Mutants of a minibinder against a Methylophaga gamma-glutamylcyclotransferase family protein

The target was a gamma-glutamylcyclotransferase family protein from Methylophaga.

Target sequence: MNNKYLFVYGTLMHNSEHPMHQVLQAHSEFVCHGRIRAQLYQIHDYPGAVLSNMADDEVHGEVYRLATPSVLAQLDDFEECSAAFPEPREYRRQTVEVTVSGGKSISAWAYIYNHPVDPNKRIVNGRFQLKSWQ

Starting binder sequence: MSEEEKAEEALRFSDALYKIKRLALAYRTGDIDVERIKNRMKHLSEEEQKKVIEGIKKIAEAPNEEEAREAVKEFIRNSGISPSRLPRVGR

A model of the two together, with the target as the first chain:
């Protein structure tokens, strides 16, 4: 799979203080905002997206064009889905169809949640936000 | 210590500051509990784990972000735990 796009919907987004966003930014270029057909869940203090067949289900995020494909190995370790981690891994990296402005689509990598989810932890608006101290 | 070593130490301290502050916020909001935090530090001794948990609970009581940040710095300096061994927050 030779996809050069990545869709992020959690702590890797541009508003995060997460050090890994700086790694992403150094190896990629922000392209646009987009959404995928999925449901978003709070998993402890981080988000997980589960793909959906329901047309109204949306998860919002950001699309990046990767300049060096090798950064995916670093991201796989960060998401704990590389070979160094036990199965079943909490996330799987897979291609998704990202809807962008004008109704167009971009095929991108995304980290899709791979464990059972709690329906009571659904983030209905599909937008992850870190809570503030206040 | 060389300039390069000073720069690397500053980056490790900054990374630890982020990790501990994020865990404390998650604890404060009820998004994570003690059991989940322990799962992220199984490489630490029980004494070290207890110190981390006590530190996180105290930091979570801070009345605002500025005081929380200062409490995190104090914890990191006084913990006796190398920044690289502090609990993971990889996501």

All complexes were modelled, and every binding outcome was predicted from those models rather than measured.

(1) The Lys21Ile/Ile59Leu/Glu65Pro mutant was expected to bind less avidly than the starting binder, which remained the working design. Binder Lys21 had formed a salt bridge with target Glu17, while Glu65 had rested against target Trp133 and Ile59 had grazed it. The mutant could not be placed reliably. Isoleucine cannot form a salt bridge and proline may have disturbed helix 4, but neither effect was isolated.

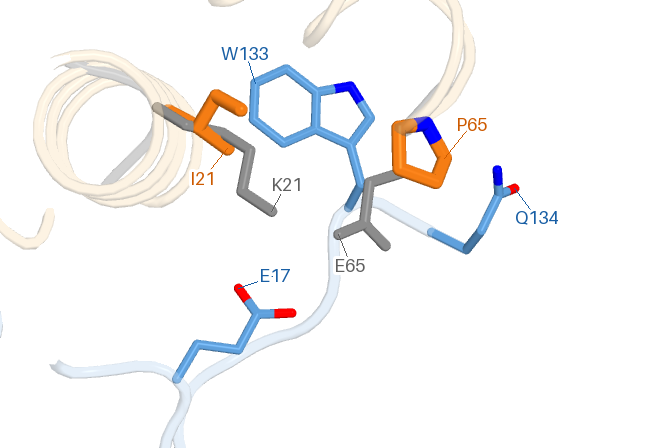
Glu65Pro and Lys21Ile near target Glu17 and Trp133, with old side chains gray, new ones orange and target residues blue. In every panel, a dashed line is a polar contact in that particular model; the text counts only contacts that most of the models share.

(2) With Asp15Leu in place, predicted binding was about the same, and the mutation was not kept. The aspartate, in helix 1, had only brushed target Pro19, whereas leucine packed against target Pro19, Met20 and Phe78. Leucine suited this nonpolar patch, but lost packing at binder Asp31 and Arg91 may have offset the benefit.

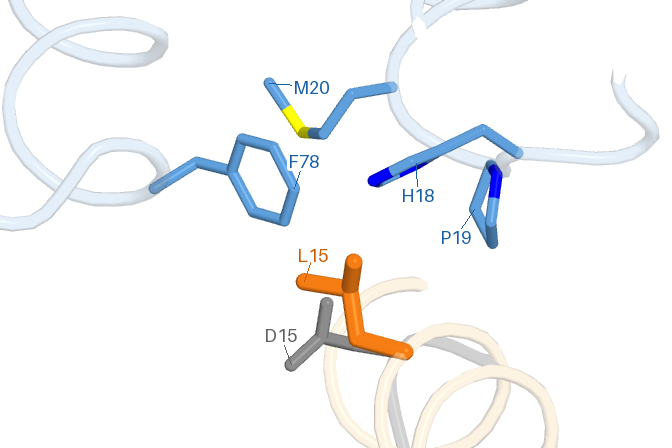
Asp15Leu beside target Pro19, Met20 and Phe78.

(3) Computationally, the binder carrying Ala24Val bound far less favorably than the working design and was discarded. Ala24, in helix 1, had made only marginal contact with target Trp133, and the mutant had no dependable pose. Valine's branched side chain may have fitted the helix poorly, but no contacts were available to establish a cause.

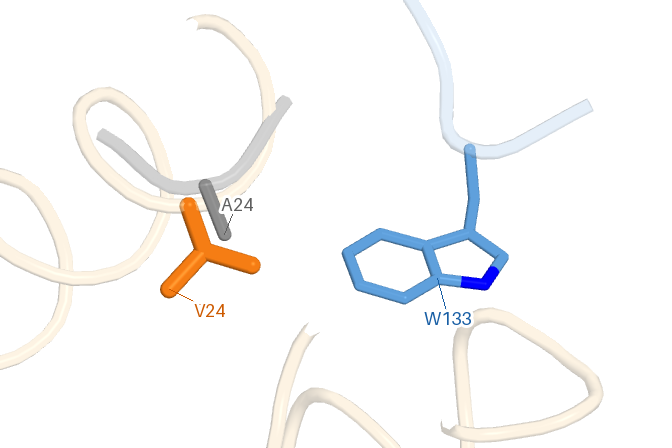
Ala24Val beside target Trp133.

(4) In the Asp15Ile/Ala26Ser/Pro87Met mutant, the modelled interaction was strengthened, and this became the working design. Ile15 packed against target Pro19 and Met20, and nearby binder Leu11 and Ser14 reached target Val23 and Pro19, respectively. Ser26 only skimmed target Asp45, on which alanine had rested, and position 87 in helix 5 had no lasting contact before or after. Better nonpolar packing may have helped, but since Asp15Leu alone had been neutral, position 15 could not simply be credited.

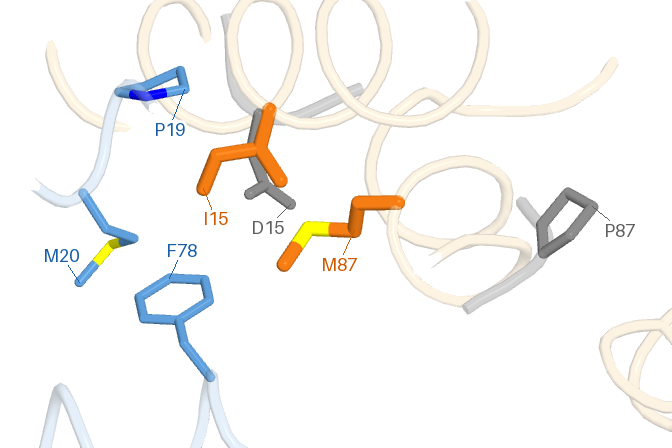
Asp15Ile and Pro87Met with target Pro19, Met20 and Phe78.

(5) The predicted outcome for Ile15Leu/Ile32Val/Ala62Thr/Arg88His was a loss relative to the working design, which was retained. Binder Arg88, in helix 5, had formed salt bridges with target Asp77 and Glu80 and lain against Phe85; the shorter, largely uncharged histidine held none of these contacts. That was a plausible cause, although Val32 also drew back from target His44. Leu15 preserved its packing, and Thr62 exchanged packing on target Trp133 for an added hydrogen bond.

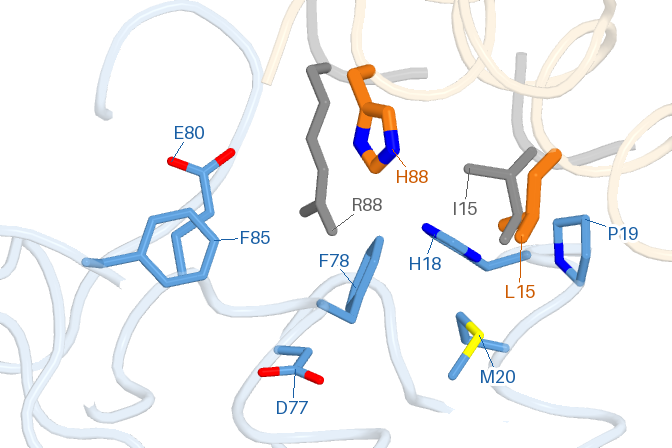
Ile15Leu and Arg88His with target Pro19, Met20, Asp77, Glu80 and Phe85.

(6) The Leu11Tyr/Ile15Val/Tyr18Phe/Ala24Val mutant was dropped, as it was predicted to bind worse. All four mutations lay in helix 1. Position 11 moved from target Val23 to Met20, while the smaller Val15 lost Met20 and kept only Pro19. Phe18 retained the tyrosine's partners, and Val24 this time packed against target Trp133. Two helix-disfavoring valines may have been costly, but their effects were not separated from the rest.

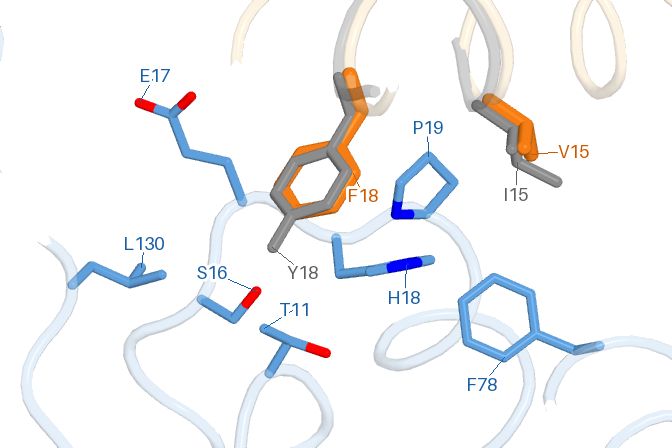
Tyr18Phe and Ile15Val near target Glu17, His18 and Pro19.

(7) The Tyr18Phe mutant was expected to bind much as the working design did and was not adopted. Both rings lay against target Glu17, His18 and Pro19, suggesting that the hydroxyl added little in this pose. Binder Lys21 traded its salt bridge with target Glu17 for packing on Trp133.

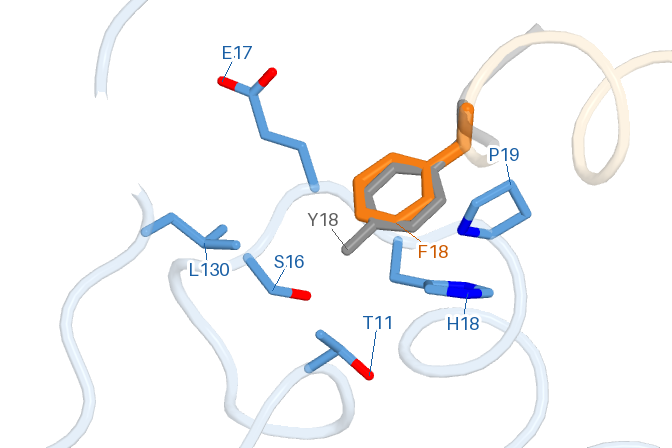
Tyr18Phe beside target Glu17, His18 and Pro19.

(8) With Ala24Met in place, the modelled binder plausibly bound about as well, and the working design was unchanged. Methionine packed against target Trp133, which alanine had scarcely reached, but neighboring binder Leu25 lost target Lys131 and Ser132. Tolerance of this long side chain argued that size alone did not explain the Ala24Val result.

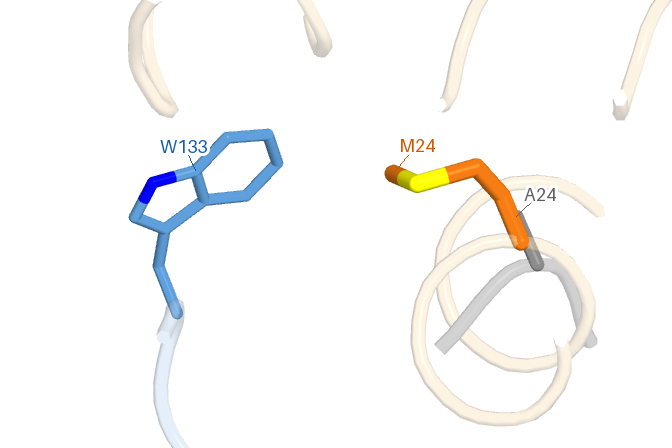
Ala24Met beside target Trp133.

(9) Computationally, the binder carrying Arg22Asn/Asp31Gly/Arg88Met bound far less favorably than the working design and was rejected. Arg22, in helix 1, had packed against target Leu130 and hydrogen-bonded to the backbone of Lys131; asparagine did neither. Gly31 removed a loop salt bridge to target Lys131, and Met88 gave up those to target Asp77 and Glu80. Losing several polar anchors together probably accounted for the large decline.

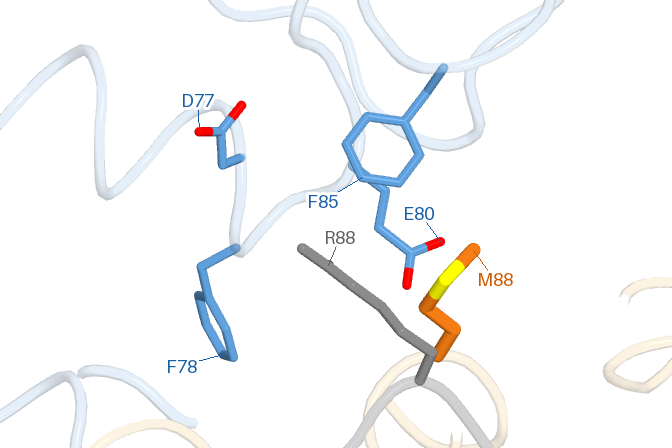
Arg88Met near target Asp77, Glu80 and Phe85.

(10) In the Glu8Asp mutant, the predicted interaction was preserved, and the mutation was not carried forward. Neither acidic side chain, early in helix 1, made a persistent contact with the target in this pose.

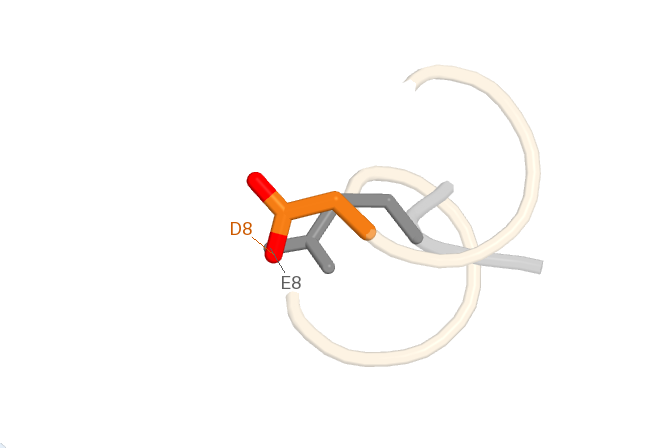
Glu8Asp, with no target residue near enough to be drawn.

(11) The computed outcome for Arg22Glu was a loss against the working design, so arginine stayed. The contacts with target Leu130 and the Lys131 backbone disappeared, and the new carboxylate sat close to target Asp45. Repulsion between like charges probably added to the cost of the missing contacts.

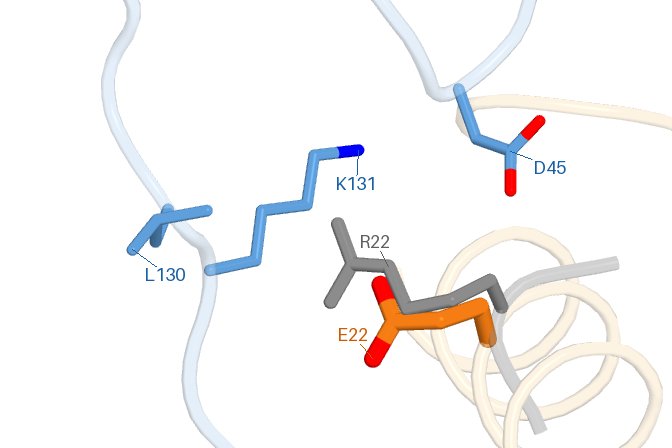
Arg22Glu with target Asp45, Leu130 and Lys131.

(12) The Ile15Leu/Tyr18Phe/Asp31Glu/Arg85Lys mutant was kept as the new working design, with better predicted binding. The longer Glu31 preserved the salt bridge to target Lys131 and also packed against it. Binder Ser26 and Arg36 gained hydrogen bonds to target Asp45 and Tyr46, respectively. Leu15 and Phe18 kept their predecessors' partners, and position 85 remained without a stable contact. The extra reach of Glu31 may have contributed, although it was not tested alone.

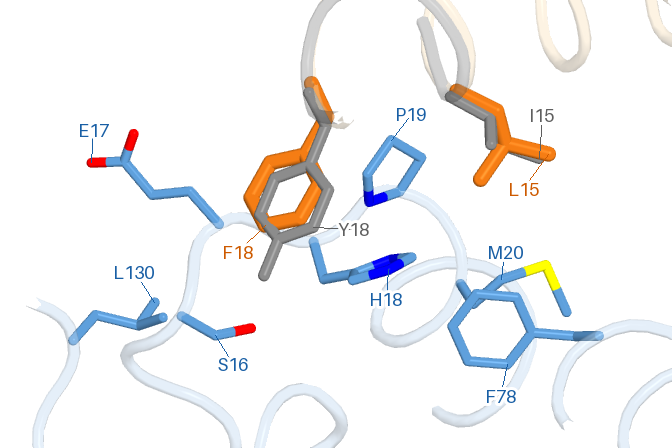
Tyr18Phe and Ile15Leu with target Glu17, His18, Pro19 and Met20.

(13) The Phe18Lys mutant was expected to bind less avidly than the working design and was set aside. The ring had covered target Glu17, His18 and Pro19, whereas lysine made only glancing contacts. Binder Leu11, Ser14 and Leu15 also lost packing partners, suggesting that the aromatic ring helped seat this stretch of helix 1.

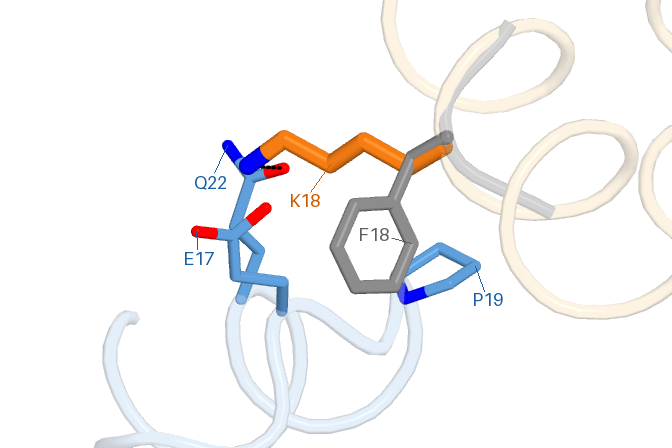
Phe18Lys near target Glu17, Pro19 and Gln22.

(14) With Ala10Glu/Lys21Met/Ser84Thr in place, the binder was predicted to bind better and became the working design. Met21 kept the lysine's contact with target Trp133 and added target Met20, a suitable partner for a flexible nonpolar side chain. Glu10 only grazed target His27, and position 84 had no steady contact in either form. The pose also shifted: binder Glu8 hydrogen-bonded to target Ser70, Leu11 moved from target Val23 to His27, and Phe18 now lay among target Thr11, Leu12, Met20, Val23 and Phe78. Met21 may have favored this arrangement, but its role was not isolated.

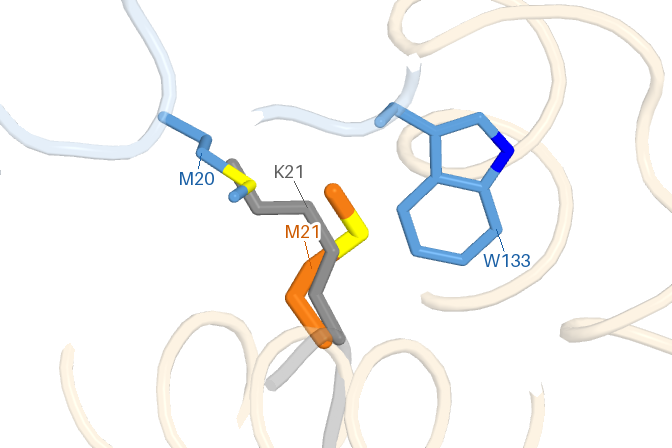
Lys21Met with target Met20 and Trp133.

(15) Computationally, the binder carrying Phe18Pro/Ile59Phe/Ala62Leu bound much less favorably than the working design and was discarded. Pro18 touched only target Pro19 in place of the ring's largely nonpolar site, and proline probably distorted helix 1. Leu62 lost the loop's backbone hydrogen bond to target Trp133, which position 59 still hardly reached. The pose moved again, and binder Glu8 and Leu11 parted from target Ser70 and His27.

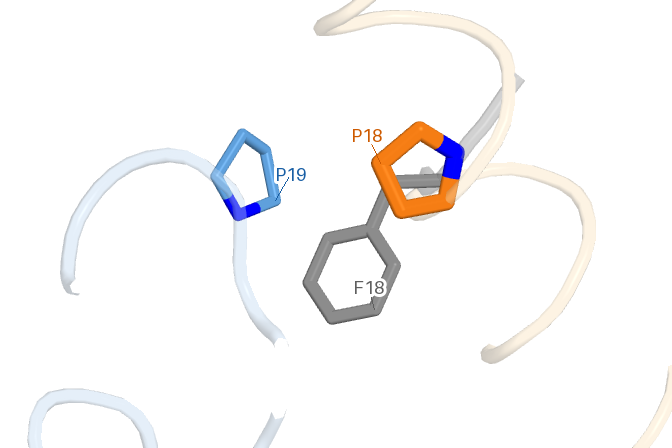
Phe18Pro beside target Pro19.

(16) In the Ala16Leu mutant, the modelled interaction was strengthened, and the mutation joined the working design. Neither residue at this helix 1 position contacted the target consistently, so direct contacts did not explain the gain. The effect may have been indirect: binder Glu8, Leu25 and Ser26 gained contacts with target Gln74, Met20 and Asp45, respectively, although others were lost.

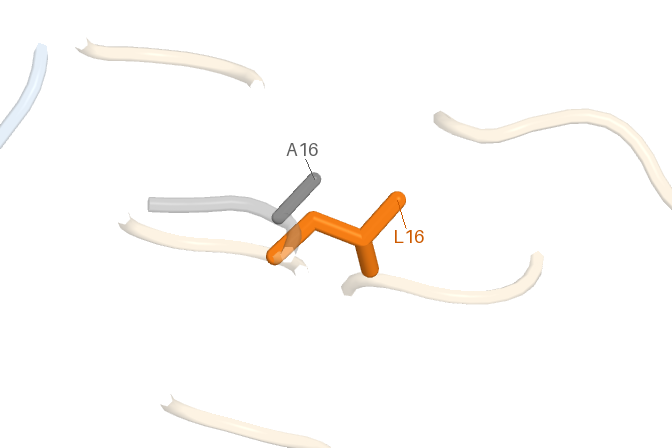
Ala16Leu, with no target residue near enough to be drawn.

(17) The predicted outcome for Arg22Lys/Thr29Ile/Glu31Asn was neither gain nor loss, and the working design stood. Lys22 gave up the arginine's salt bridge with target Asp45 but hydrogen-bonded to target Thr11. Asn31 lost the salt bridge to target Lys131, while Ile29 packed against that lysine more fully than threonine had. The new contacts may have balanced the lost ones.

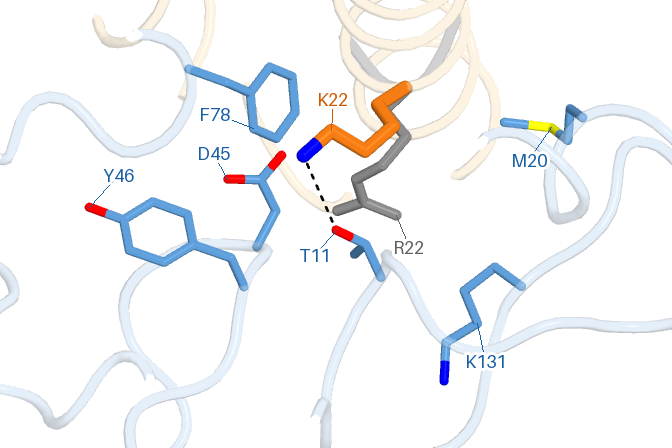
Arg22Lys with target Thr11, Asp45 and Lys131.

(18) The Phe18Tyr/Arg22Gln/Arg28Lys mutant was dropped for weaker predicted binding. Neutral Gln22 lost the salt bridge and backbone hydrogen bond to target Asp45, and binder Arg88 lost its salt bridges to target Asp77 and Glu80. Tyr18 gave up target Leu12 but hydrogen-bonded to target His21 and the Thr11 backbone, while Lys28 stayed against target Trp133. Removal of the positive charge at position 22 was a plausible, though not isolated, cause.

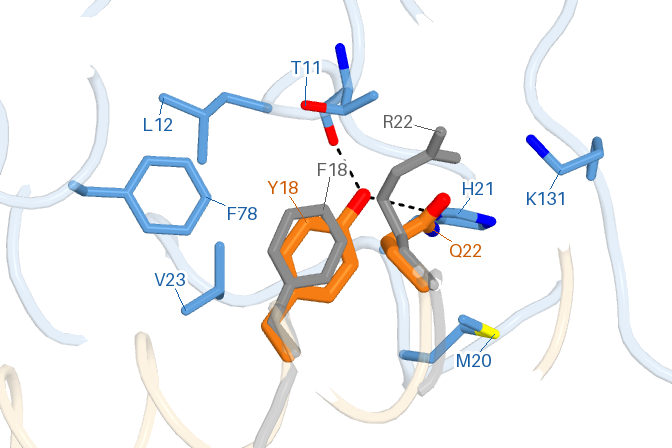
Phe18Tyr and Arg22Gln with target Thr11, Leu12, Met20, His21 and Phe78.

The best design overall was mutant 16, which had a confidently modelled interface and was predicted to bind far better than the starting binder. It carried Ala10Glu/Asp15Leu/Ala16Leu/Tyr18Phe/Lys21Met/Ala26Ser/Asp31Glu/Ser84Thr/Arg85Lys/Pro87Met.

Final binder sequence: MSEEEKAEEELRFSLLLFKIMRLALSYRTGEIDVERIKNRMKHLSEEEQKKVIEGIKKIAEAPNEEEAREAVKEFIRNSGISPTKLMRVGR

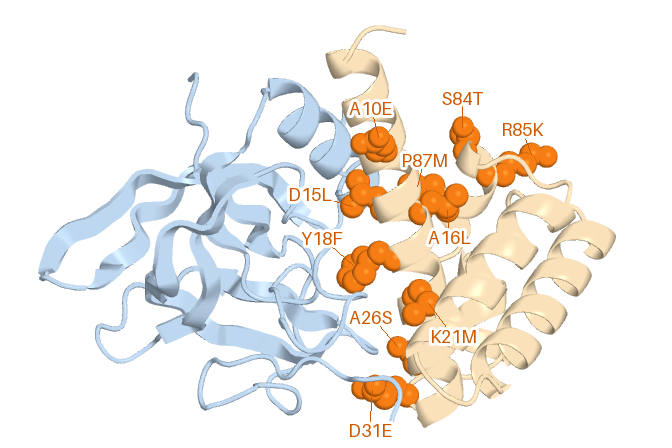
The whole final complex, with the target pale blue, the binder pale orange and side chains that differ from the start as orange spheres.

The predictions favored a binder with a nonpolar face along helix 1. Leu11 and Leu15 met the target helix bearing Val71, Gln74, Leu75 and Phe78, and an aromatic ring at binder position 18 sat among target Leu12, Met20, Val23 and Phe78. Binder Met21 and Leu25 spanned target Met20 and Trp133. That tryptophan was further surrounded by binder Arg28, Ile59, Glu65 and Ala68 and hydrogen-bonded to the Ala62 backbone.

Around this face, the models favored positive side chains opposite the target's acids: binder Arg22 at target Asp45, Arg40 at Glu80, Arg88 at Asp77 and Glu80, and Arg91 at Glu79, Glu80 and Glu90. Binder Ser26 and Glu31 supplied polar partners for target Asp45 and Lys131, although a mutant combining Lys22, Ile29 and Asn31 did about as well. As single mutations in the binder, lysine at 18, glutamate at 22 and valine at 24 were disfavored. On the less direct evidence of combined mutations, the predictions also favored avoiding proline at helical positions 18 and 65, larger residues at 62, and uncharged residues at 22 and 88.